The target is a YgdI/YgdR-like lipoprotein with an SH3-like domain, from Gammaproteobacteria.

Target sequence: MRTMTMTKWAVLISAVGLAFAVSGCSSDYVMATKDGRMILTDGKPEVDDDTGLISYEDQQGNKMQINRDDVSQIIKR

Starting antibody Fv: VH: EVQLVESGGGLVQPGGSLRLSCAASGFDLDDYPIHWVRQAPGKGLEWVASIQAYIGLTYYADSVKGRFTISADTSKNTAYLQMNSLRAEDTAVYYCARVSITSFDYWGQGTLVTVSS VL: DIQMTQSPSSLSASVGDRVTITCRASQRVYNYHGFAWYQQKPGKAPKLLIYSASTLQSGVPSRFSGSRSGTDFTLTISSLQPEDFATYYCQQSYNGETYTFGQGTKVEIK

Backbone model:
């Protein structure tokens, strides 16, 4: 545990931010949604202006899409 | 080393305009929202505006909507705050700050804007 | 629609004292991850202390801690040091679109 610095209550929060599977080739990003979700991505989400969709890959390698209008922030981790 | 450097503050008459700059280094503006936060003399912090340059999103506090415009030039890694129709109550130190997971983790030194006759 | 009510507005304390500052959020807080505490010394920019309600920012001494109980968010300094005399602000972000600060708490030497 047992120093509080690395195990401080960040364990609950940092589970979202600590799933860095590939830091050398692509960086993880966090997308915040307007309904309050935090989505950790593998690599930078890609915006398609023609469709209004953002494409991303989750930490399990699944290809996903989200409506651009539902996203409030995209932040590099 | 992450740094944010504000510039462009000064004395301006009511009704005037001023443009602030926030030069970023150590990170790309495409990857982090940049915000302006102001502090009137002797008062607390007030959030003003934000830009997420990568997706073109901007947000404004109600107190500045229609008068202030935030923008970014990613080729210069610089954000701007265009302030029009300035009022005495806009007098403040203006900070630019970087957001990481909805918290301001890096701040500039601030630039003073004084609006008076 | 979230308002932050910070208390107290000021306090006097001695080195070694335990100090507690509270921010109360209105109802309808969606994302407690967006709650943070900042320290500001005169003439300086604010400095992030605590993010996500209870996570200590890197480089911040462990005498600072944050906690939540219901809609009340608390910053605690377990043993006040001379460098801790400053003004403290809470901050909340409603889903990352807008940001709201408490009015601040000035901690002064007794």
């Amino acid at each position: 545990m047992r120093t509080m610095t690395m195990t401080k209550w960040a364990v609950l929060i940092s589970a979202v931010g600590l799933a860095f599977a590939v830091s050398g080739c692509s960086s993880d990003y966090v997308m915040a949604t307007k309904d309050g979700r935090m989505i950790l991505t593998d690599g930078k989400p890609e915006v398609d202006d023609d469709t209004g969709l953002i494409s991303y890959e989750d930490q399990q390698g699944n290809k996903m899409q989200i409506n651009r209008d539902d996203v409030s922030q995209i932040i590099k981790r | 080393e992450v740094q944010l450097v504000e510039s462009g503050g000064g004395l301006v008459q009511p009704g005037g305009s001023l443009r602030l700059s926030c030069a970023a280094s150590g990170f790309d503006l495409d990857d982090y929202p940049i915000h302006w936060v102001r502090q009137a003399p002797g008062k607390g912090l007030e959030w003003v505006a934000s830009i997420q340059a990568y997706i073109g999103l901007t947000y404004y506090a109600d107190s500045v909507k229609g008068r202030f415009t935030i923008s970014a030039d990613t080729s210069k890694n610089t954000a701007y705050l265009q302030m029009n129709s300035l009022r005495a109550e806009d007098t403040a130190v203006y900070y630019c700050a970087r957001v990481s997971i909805t918290s301001f983790d890096y701040w500039g030194q601030g630039t003073l804007v004084t609006v008076s006759s | 629609d979230i308002q932050m009510t910070q208390s107290p507005s000021s306090l006097s304390a001695s080195v070694g004292d335990r100090v507690t500052i509270t921010c109360r959020a209105s109802q309808r807080v969606y994302n407690y991850h967006g709650f943070a505490w900042y320290q500001q010394k005169p003439g300086k920019a604010p400095k992030l202390l605590i993010y996500s309600a209870s996570t200590l920012q890197s480089g911040v001494p462990s005498r600072f801690s944050g906690s939540r109980s219901g809609t009340d968010f608390t910053l605690t300094i377990s043993s006040l040091q001379p460098e801790d005399f400053a003004t403290y602000y809470c901050q909340q972000s409603y889903n990352g679109e807008t940001y709201t600060f408490g009015q601040g708490t000035k901690v002064e030497i007794k």

Heavy- and light-chain residues carry the prefixes H: and L:, and target residues have none. Numbering runs sequentially along each chain rather than following an antibody scheme.

The site centered on the target strand from S72 to K76, flanked by Y29, the loop residues K34, K44 and P45, and R68 in a helix. CDR-H1 and CDR-H2 lay against this strand and reached K44, while CDR-L3 met K34, S72 and Q73. All structures, and every verdict on whether a mutation strengthened, weakened or maintained binding, came from computation rather than measurement.

## Mutant 1

H:L57H/H:S100W underperformed the starting design in silico. In CDR-H2, H:L57 had rested against S72, whereas histidine leaned on R68 and hydrogen-bonded to the backbones of R68 and V71. The CDR-H3 tryptophan covered I75, which serine had only grazed. H:I55 gained packing but lost its backbone hydrogen bond to R68, so the added contacts may have come at the price of a less favorable loop position.

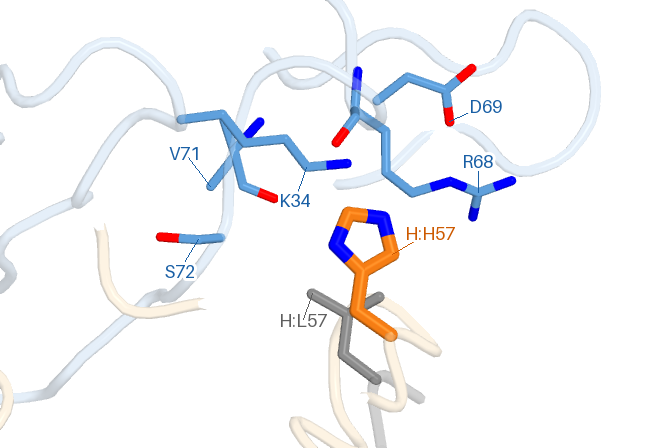
H:L57H near target R68, V71 and S72, with the old side chain gray, the new one orange and target residues blue. In every panel, a dashed line is a polar contact in that particular model; only those that persist from model to model count as bonds in the text.

## Mutant 2

H:D31S/H:G56S was a far poorer predicted binder. H:D31, in CDR-H1, had formed a salt bridge with K44, a hydrogen bond with Y29 and a backbone pairing with K76. H:G56 had only brushed R68. The mutant could not be placed reliably on the target, plausibly because serine lacks the charge that complements K44.

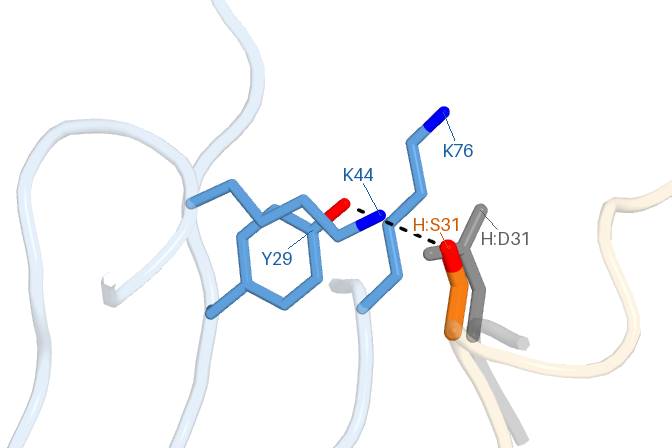
H:D31S with target Y29, K44 and K76.

## Mutant 3

With H:D31Q/H:V99F, predicted binding was sharply reduced, and again no dependable complex emerged. Glutamine can hydrogen-bond, but it is neutral and longer than aspartate. Phenylalanine also added bulk in CDR-H3, where valine had lightly touched Q73 and I75, so either mutation could have contributed.

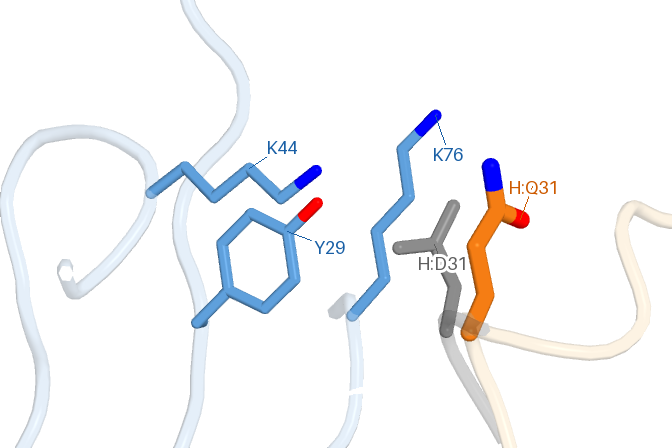
H:D31Q with target Y29, K44 and K76.

## Mutant 4

H:Y59K/H:V99I/H:I101Y produced a large predicted loss. All three original residues had made only glancing contacts. Now H:K59 hydrogen-bonded to the S72 backbone, H:I99 sat against I75 and H:Y101 against V30. These closer contacts did not explain the result.

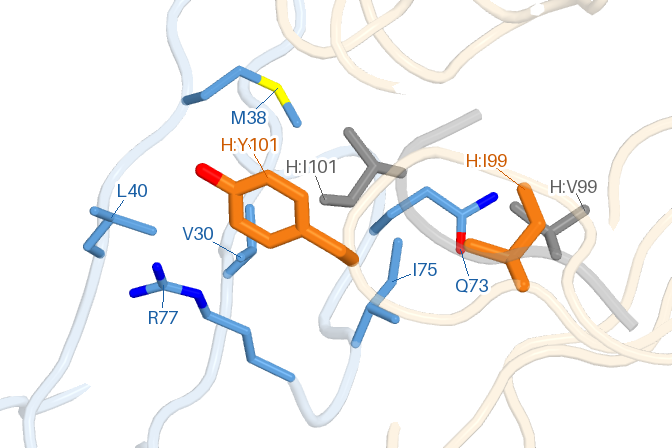
H:I101Y and H:V99I near target V30, M38, Q73 and I75.

## Mutant 5

H:Y32F/L:G96V was predicted to be deleterious. Phenylalanine kept the tyrosine's contact with I75 and K76 but, lacking a hydroxyl, lost the hydrogen bond to the K76 backbone. In CDR-L3, where glycine had skimmed S72 and Q73, valine met A32 and made a backbone hydrogen bond to Q73, while neighboring L:N95 lost its bond to the K34 backbone. The broken hydrogen bonds may have outweighed the gains.

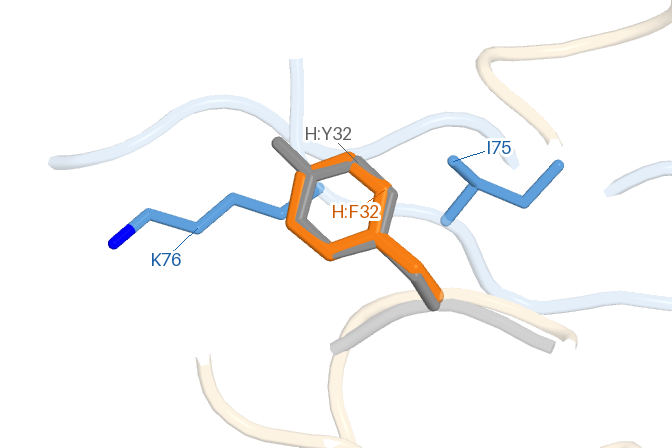
H:Y32F beside target I75 and K76.

## Mutant 6

H:D31M/H:P33L underperformed badly in silico and yielded no trustworthy structure of the complex. Methionine cannot form a salt bridge with K44, and leucine replaced a rigid proline that had lain against I75. Both the charge pairing and the shape of CDR-H1 may have suffered.

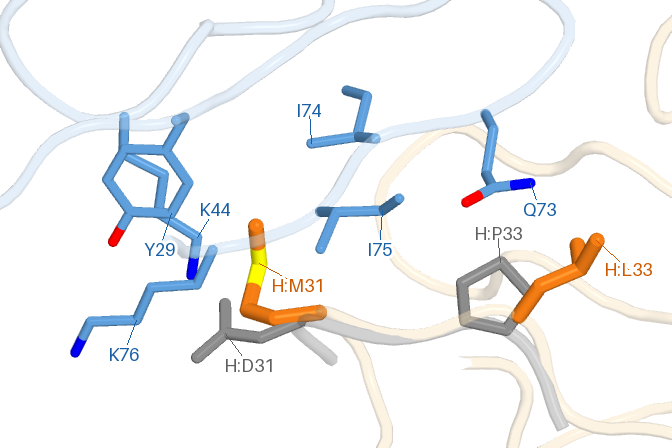
H:D31M and H:P33L near target Y29, K44, I75 and K76.

## Mutant 7

For H:D31M/H:G56D, predicted binding fell steeply, and the binding mode was again uncertain. An aspartate at H:56, near R68, evidently did not make up for the one removed near K44. Every replacement of H:D31 had accompanied a large loss, which pointed to that residue, although it was never mutated alone.

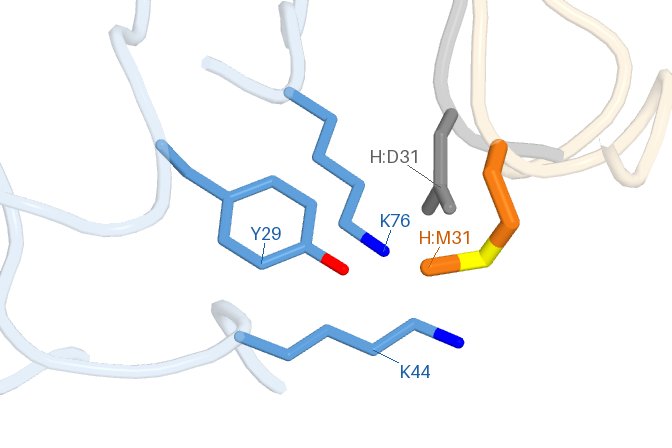
H:D31M with target Y29, K44 and K76.

## Mutant 8

H:Y54R/L:G96I was predicted to be strongly deleterious, with no reliable placement on the target. The H:Y54 ring had lain along K44 and hydrogen-bonded to the P45 backbone. Arginine there would probably be repelled by the lysine, and isoleucine at L:96 might crowd a loop that had passed close to S72 and Q73.

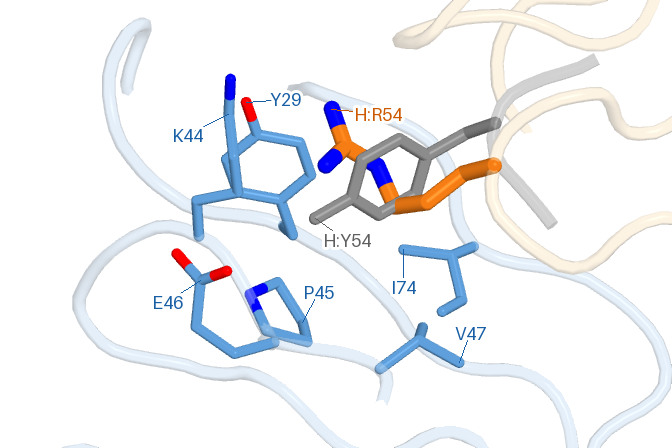
H:Y54R near target K44, P45 and V47.

## Mutant 9

L:N31W/L:L56P left predicted binding essentially unchanged. Asparagine in CDR-L1 had only grazed G36 and M38, while tryptophan covered both and hydrogen-bonded to the G36 backbone. L:56, in CDR-L2, made no lasting contact before or after. The extra contact brought no net benefit, and the starting design remained the best design so far.

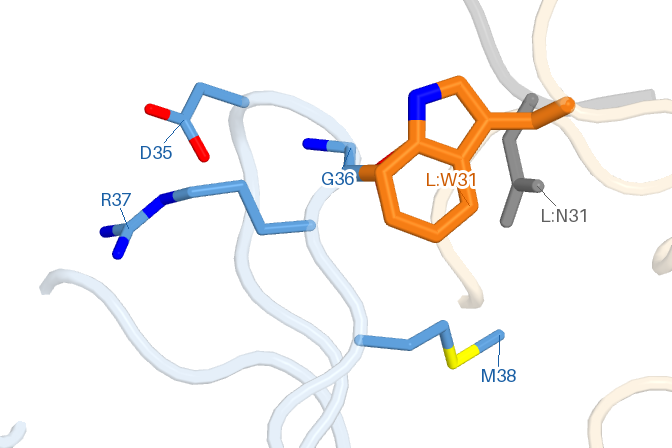
L:N31W beside target G36 and M38.

## Mutant 10

H:G56D/L:Y94D outperformed the starting design in silico. H:D56, like glycine, only brushed R68, and L:94 stayed clear of the target, though adjacent L:N95 gained contact with G36. Direct contacts explained little, but added negative charge may suit a site bearing K34, K44, R68 and K76. The result also suggested that H:D31M had caused the loss in mutant 7. Both mutations were kept, making this the best design so far.

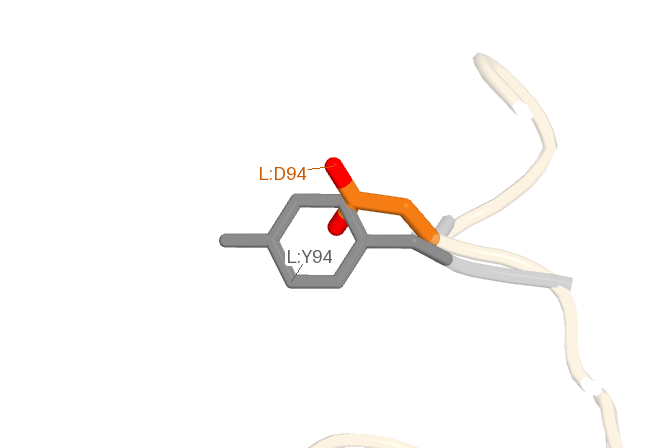
L:Y94D, with no target residue close enough to be drawn.

## Mutant 11

H:L57Y/L:G34Y/L:N95F was a poorer predicted binder than mutant 10. H:Y57 stayed against S72 and added hydrogen bonds to the R68 and V71 backbones. L:Y34, in CDR-L1, reached M38 and hydrogen-bonded to Q73, where glycine had made no lasting contact. However, L:F95 lost the asparagine's hydrogen bond and packing with K34, and H:Y32 lost its bond to K76, possibly canceling those gains.

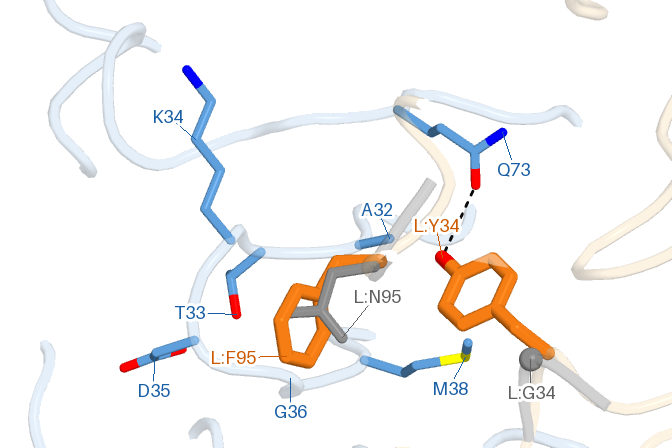
L:N95F and L:G34Y near target K34, G36, M38 and Q73, with the old binder overlaid on the new pose.

## Mutant 12

H:L57Y/L:N95F gave a large predicted loss relative to mutant 10. H:Y57 hydrogen-bonded to the R68 backbone, while L:F95 kept its hold on G36 and S72 but again let go of K34. This mutant differed from mutant 11 only in lacking L:G34Y, suggesting that the tyrosine had softened the loss there.

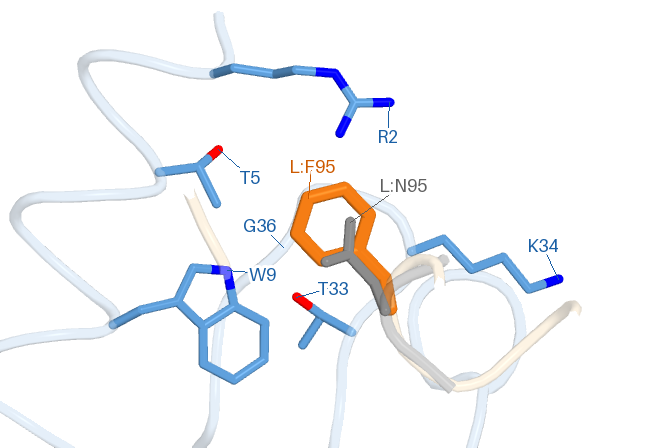
L:N95F near target T33, K34 and G36, with the old binder overlaid on the new pose.

## Mutant 13

Predicted binding was reduced by L:G34Y/L:N95F. L:Y34 again engaged M38 and Q73, and L:F95 now lay against K34, D35 and G36. Leaving H:L57 intact therefore did not remove the deficit. The likely problem was that an aromatic ring, however well packed, cannot supply the amide's hydrogen bond to the K34 backbone.

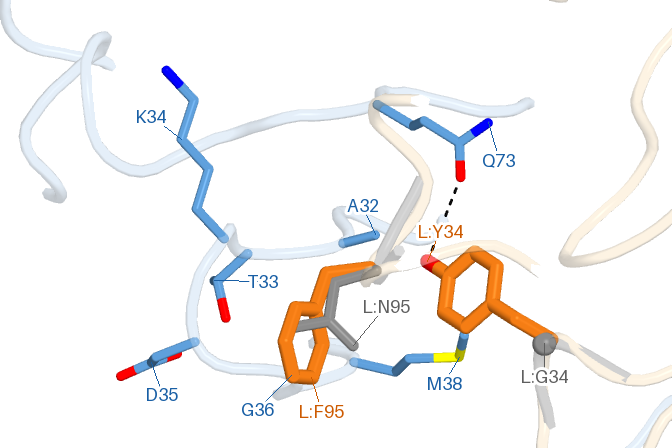
L:N95F and L:G34Y near target K34, D35, M38 and Q73, with the old binder overlaid on the new pose.

## Mutant 14

H:L57Y/L:N95F/L:Y99W fell far behind mutant 10 in silico. H:Y57 behaved as in mutant 12, but L:F95 retained only its backbone bond to S72. L:Y99 had hydrogen-bonded to Q73, which tryptophan scarcely reached. CDR-L3 thus lost much of its polar grip, although the other two mutations had already caused a large loss without L:Y99W.

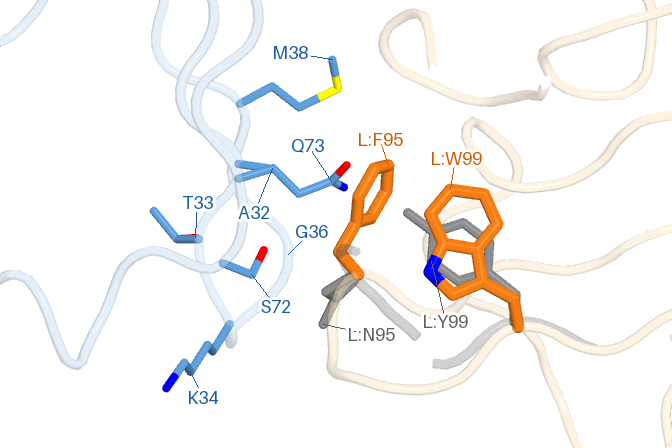
L:N95F and L:Y99W near target K34, G36, S72 and Q73.

## Mutant 15

H:V99P/L:G34Y/L:E97L improved predicted binding over mutant 10. Proline settled against I75, which valine had only grazed, and L:Y34 lay against M38. L:L97 kept the glutamate's contact with K34 and added S72. Elsewhere, H:D30 gained a backbone hydrogen bond to K44, and H:T102 took over from H:I101 at M38. Better nonpolar packing with the polar anchors intact may explain the gain, though no single mutation could be credited. All three were carried into the new best design so far.

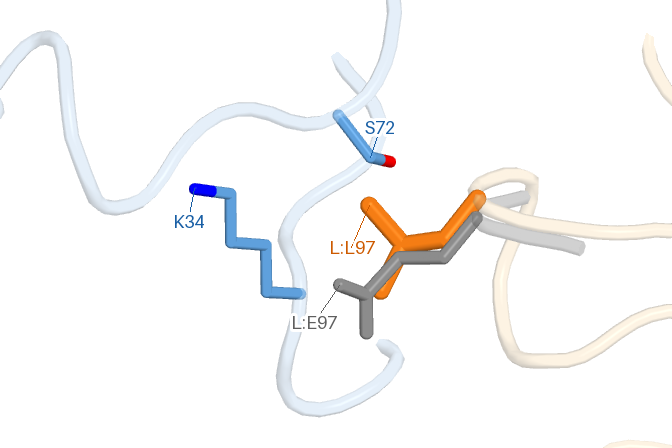
L:E97L beside target K34 and S72, with the old binder overlaid on the new pose.

## Mutant 16

H:I101F/L:H33W was predicted to be roughly neutral relative to mutant 15. H:101 moved from V30 to M38, while L:33, which had touched W9 and M38, kept only M38. The H:D30 bond to K44 and the H:T102 contact with M38 disappeared. The larger rings seemed to redistribute packing without improving it, and neither was kept.

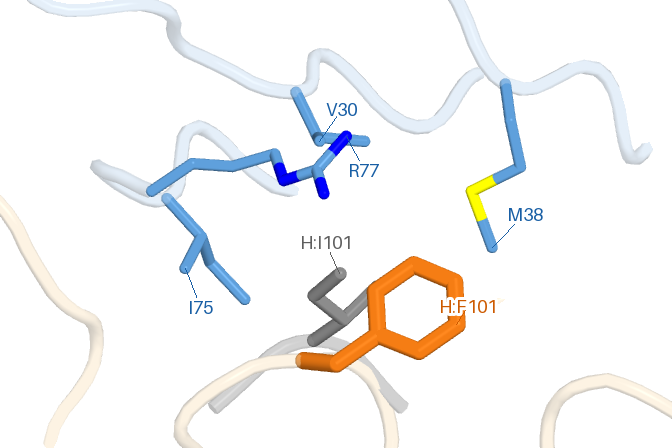
H:I101F near target V30, M38 and I75.

## The resulting design

Mutant 15 was the best overall, combining H:G56D/H:V99P/L:G34Y/L:Y94D/L:E97L. It was a far better predicted binder than the starting design, and its confidently modelled interface included a salt bridge from H:D56 to R68.

Final sequence: VH: EVQLVESGGGLVQPGGSLRLSCAASGFDLDDYPIHWVRQAPGKGLEWVASIQAYIDLTYYADSVKGRFTISADTSKNTAYLQMNSLRAEDTAVYYCARPSITSFDYWGQGTLVTVSS VL: DIQMTQSPSSLSASVGDRVTITCRASQRVYNYHYFAWYQQKPGKAPKLLIYSASTLQSGVPSRFSGSRSGTDFTLTISSLQPEDFATYYCQQSDNGLTYTFGQGTKVEIK

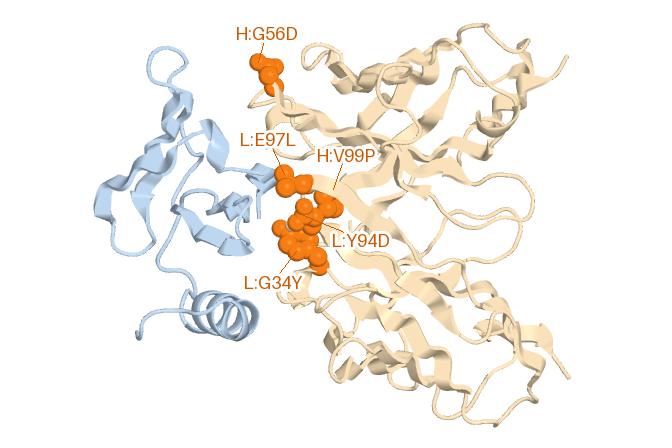
The whole final complex, with the target pale blue, the binder pale orange and side chains that differ from the start as orange spheres.

The predictions favored a binder that meets the target's basic residues with acids and its exposed backbone with hydrogen bonds. That meant aspartate at H:31 facing K44 and Y29, tyrosines at H:32 and H:54 for the K76 and P45 backbones, glutamine at H:52 for the I74 backbone, asparagine at L:95 for the K34 backbone and tyrosine at L:99 for Q73. Aspartate at H:56 complemented R68. Around these anchors, the favored design set prolines at H:33 and H:99 against I75, tyrosine at L:34 against M38, and leucines at H:57 and L:97 against S72.

Because mutations were always combined, the cautions are inferences. The predictions argued against removing the H:31 charge, putting a positive charge beside K44, enlarging L:G96, or trading the hydrogen bonds of H:Y32 and L:N95 for phenylalanine. Extra contact from a larger side chain did not by itself mean better predicted binding.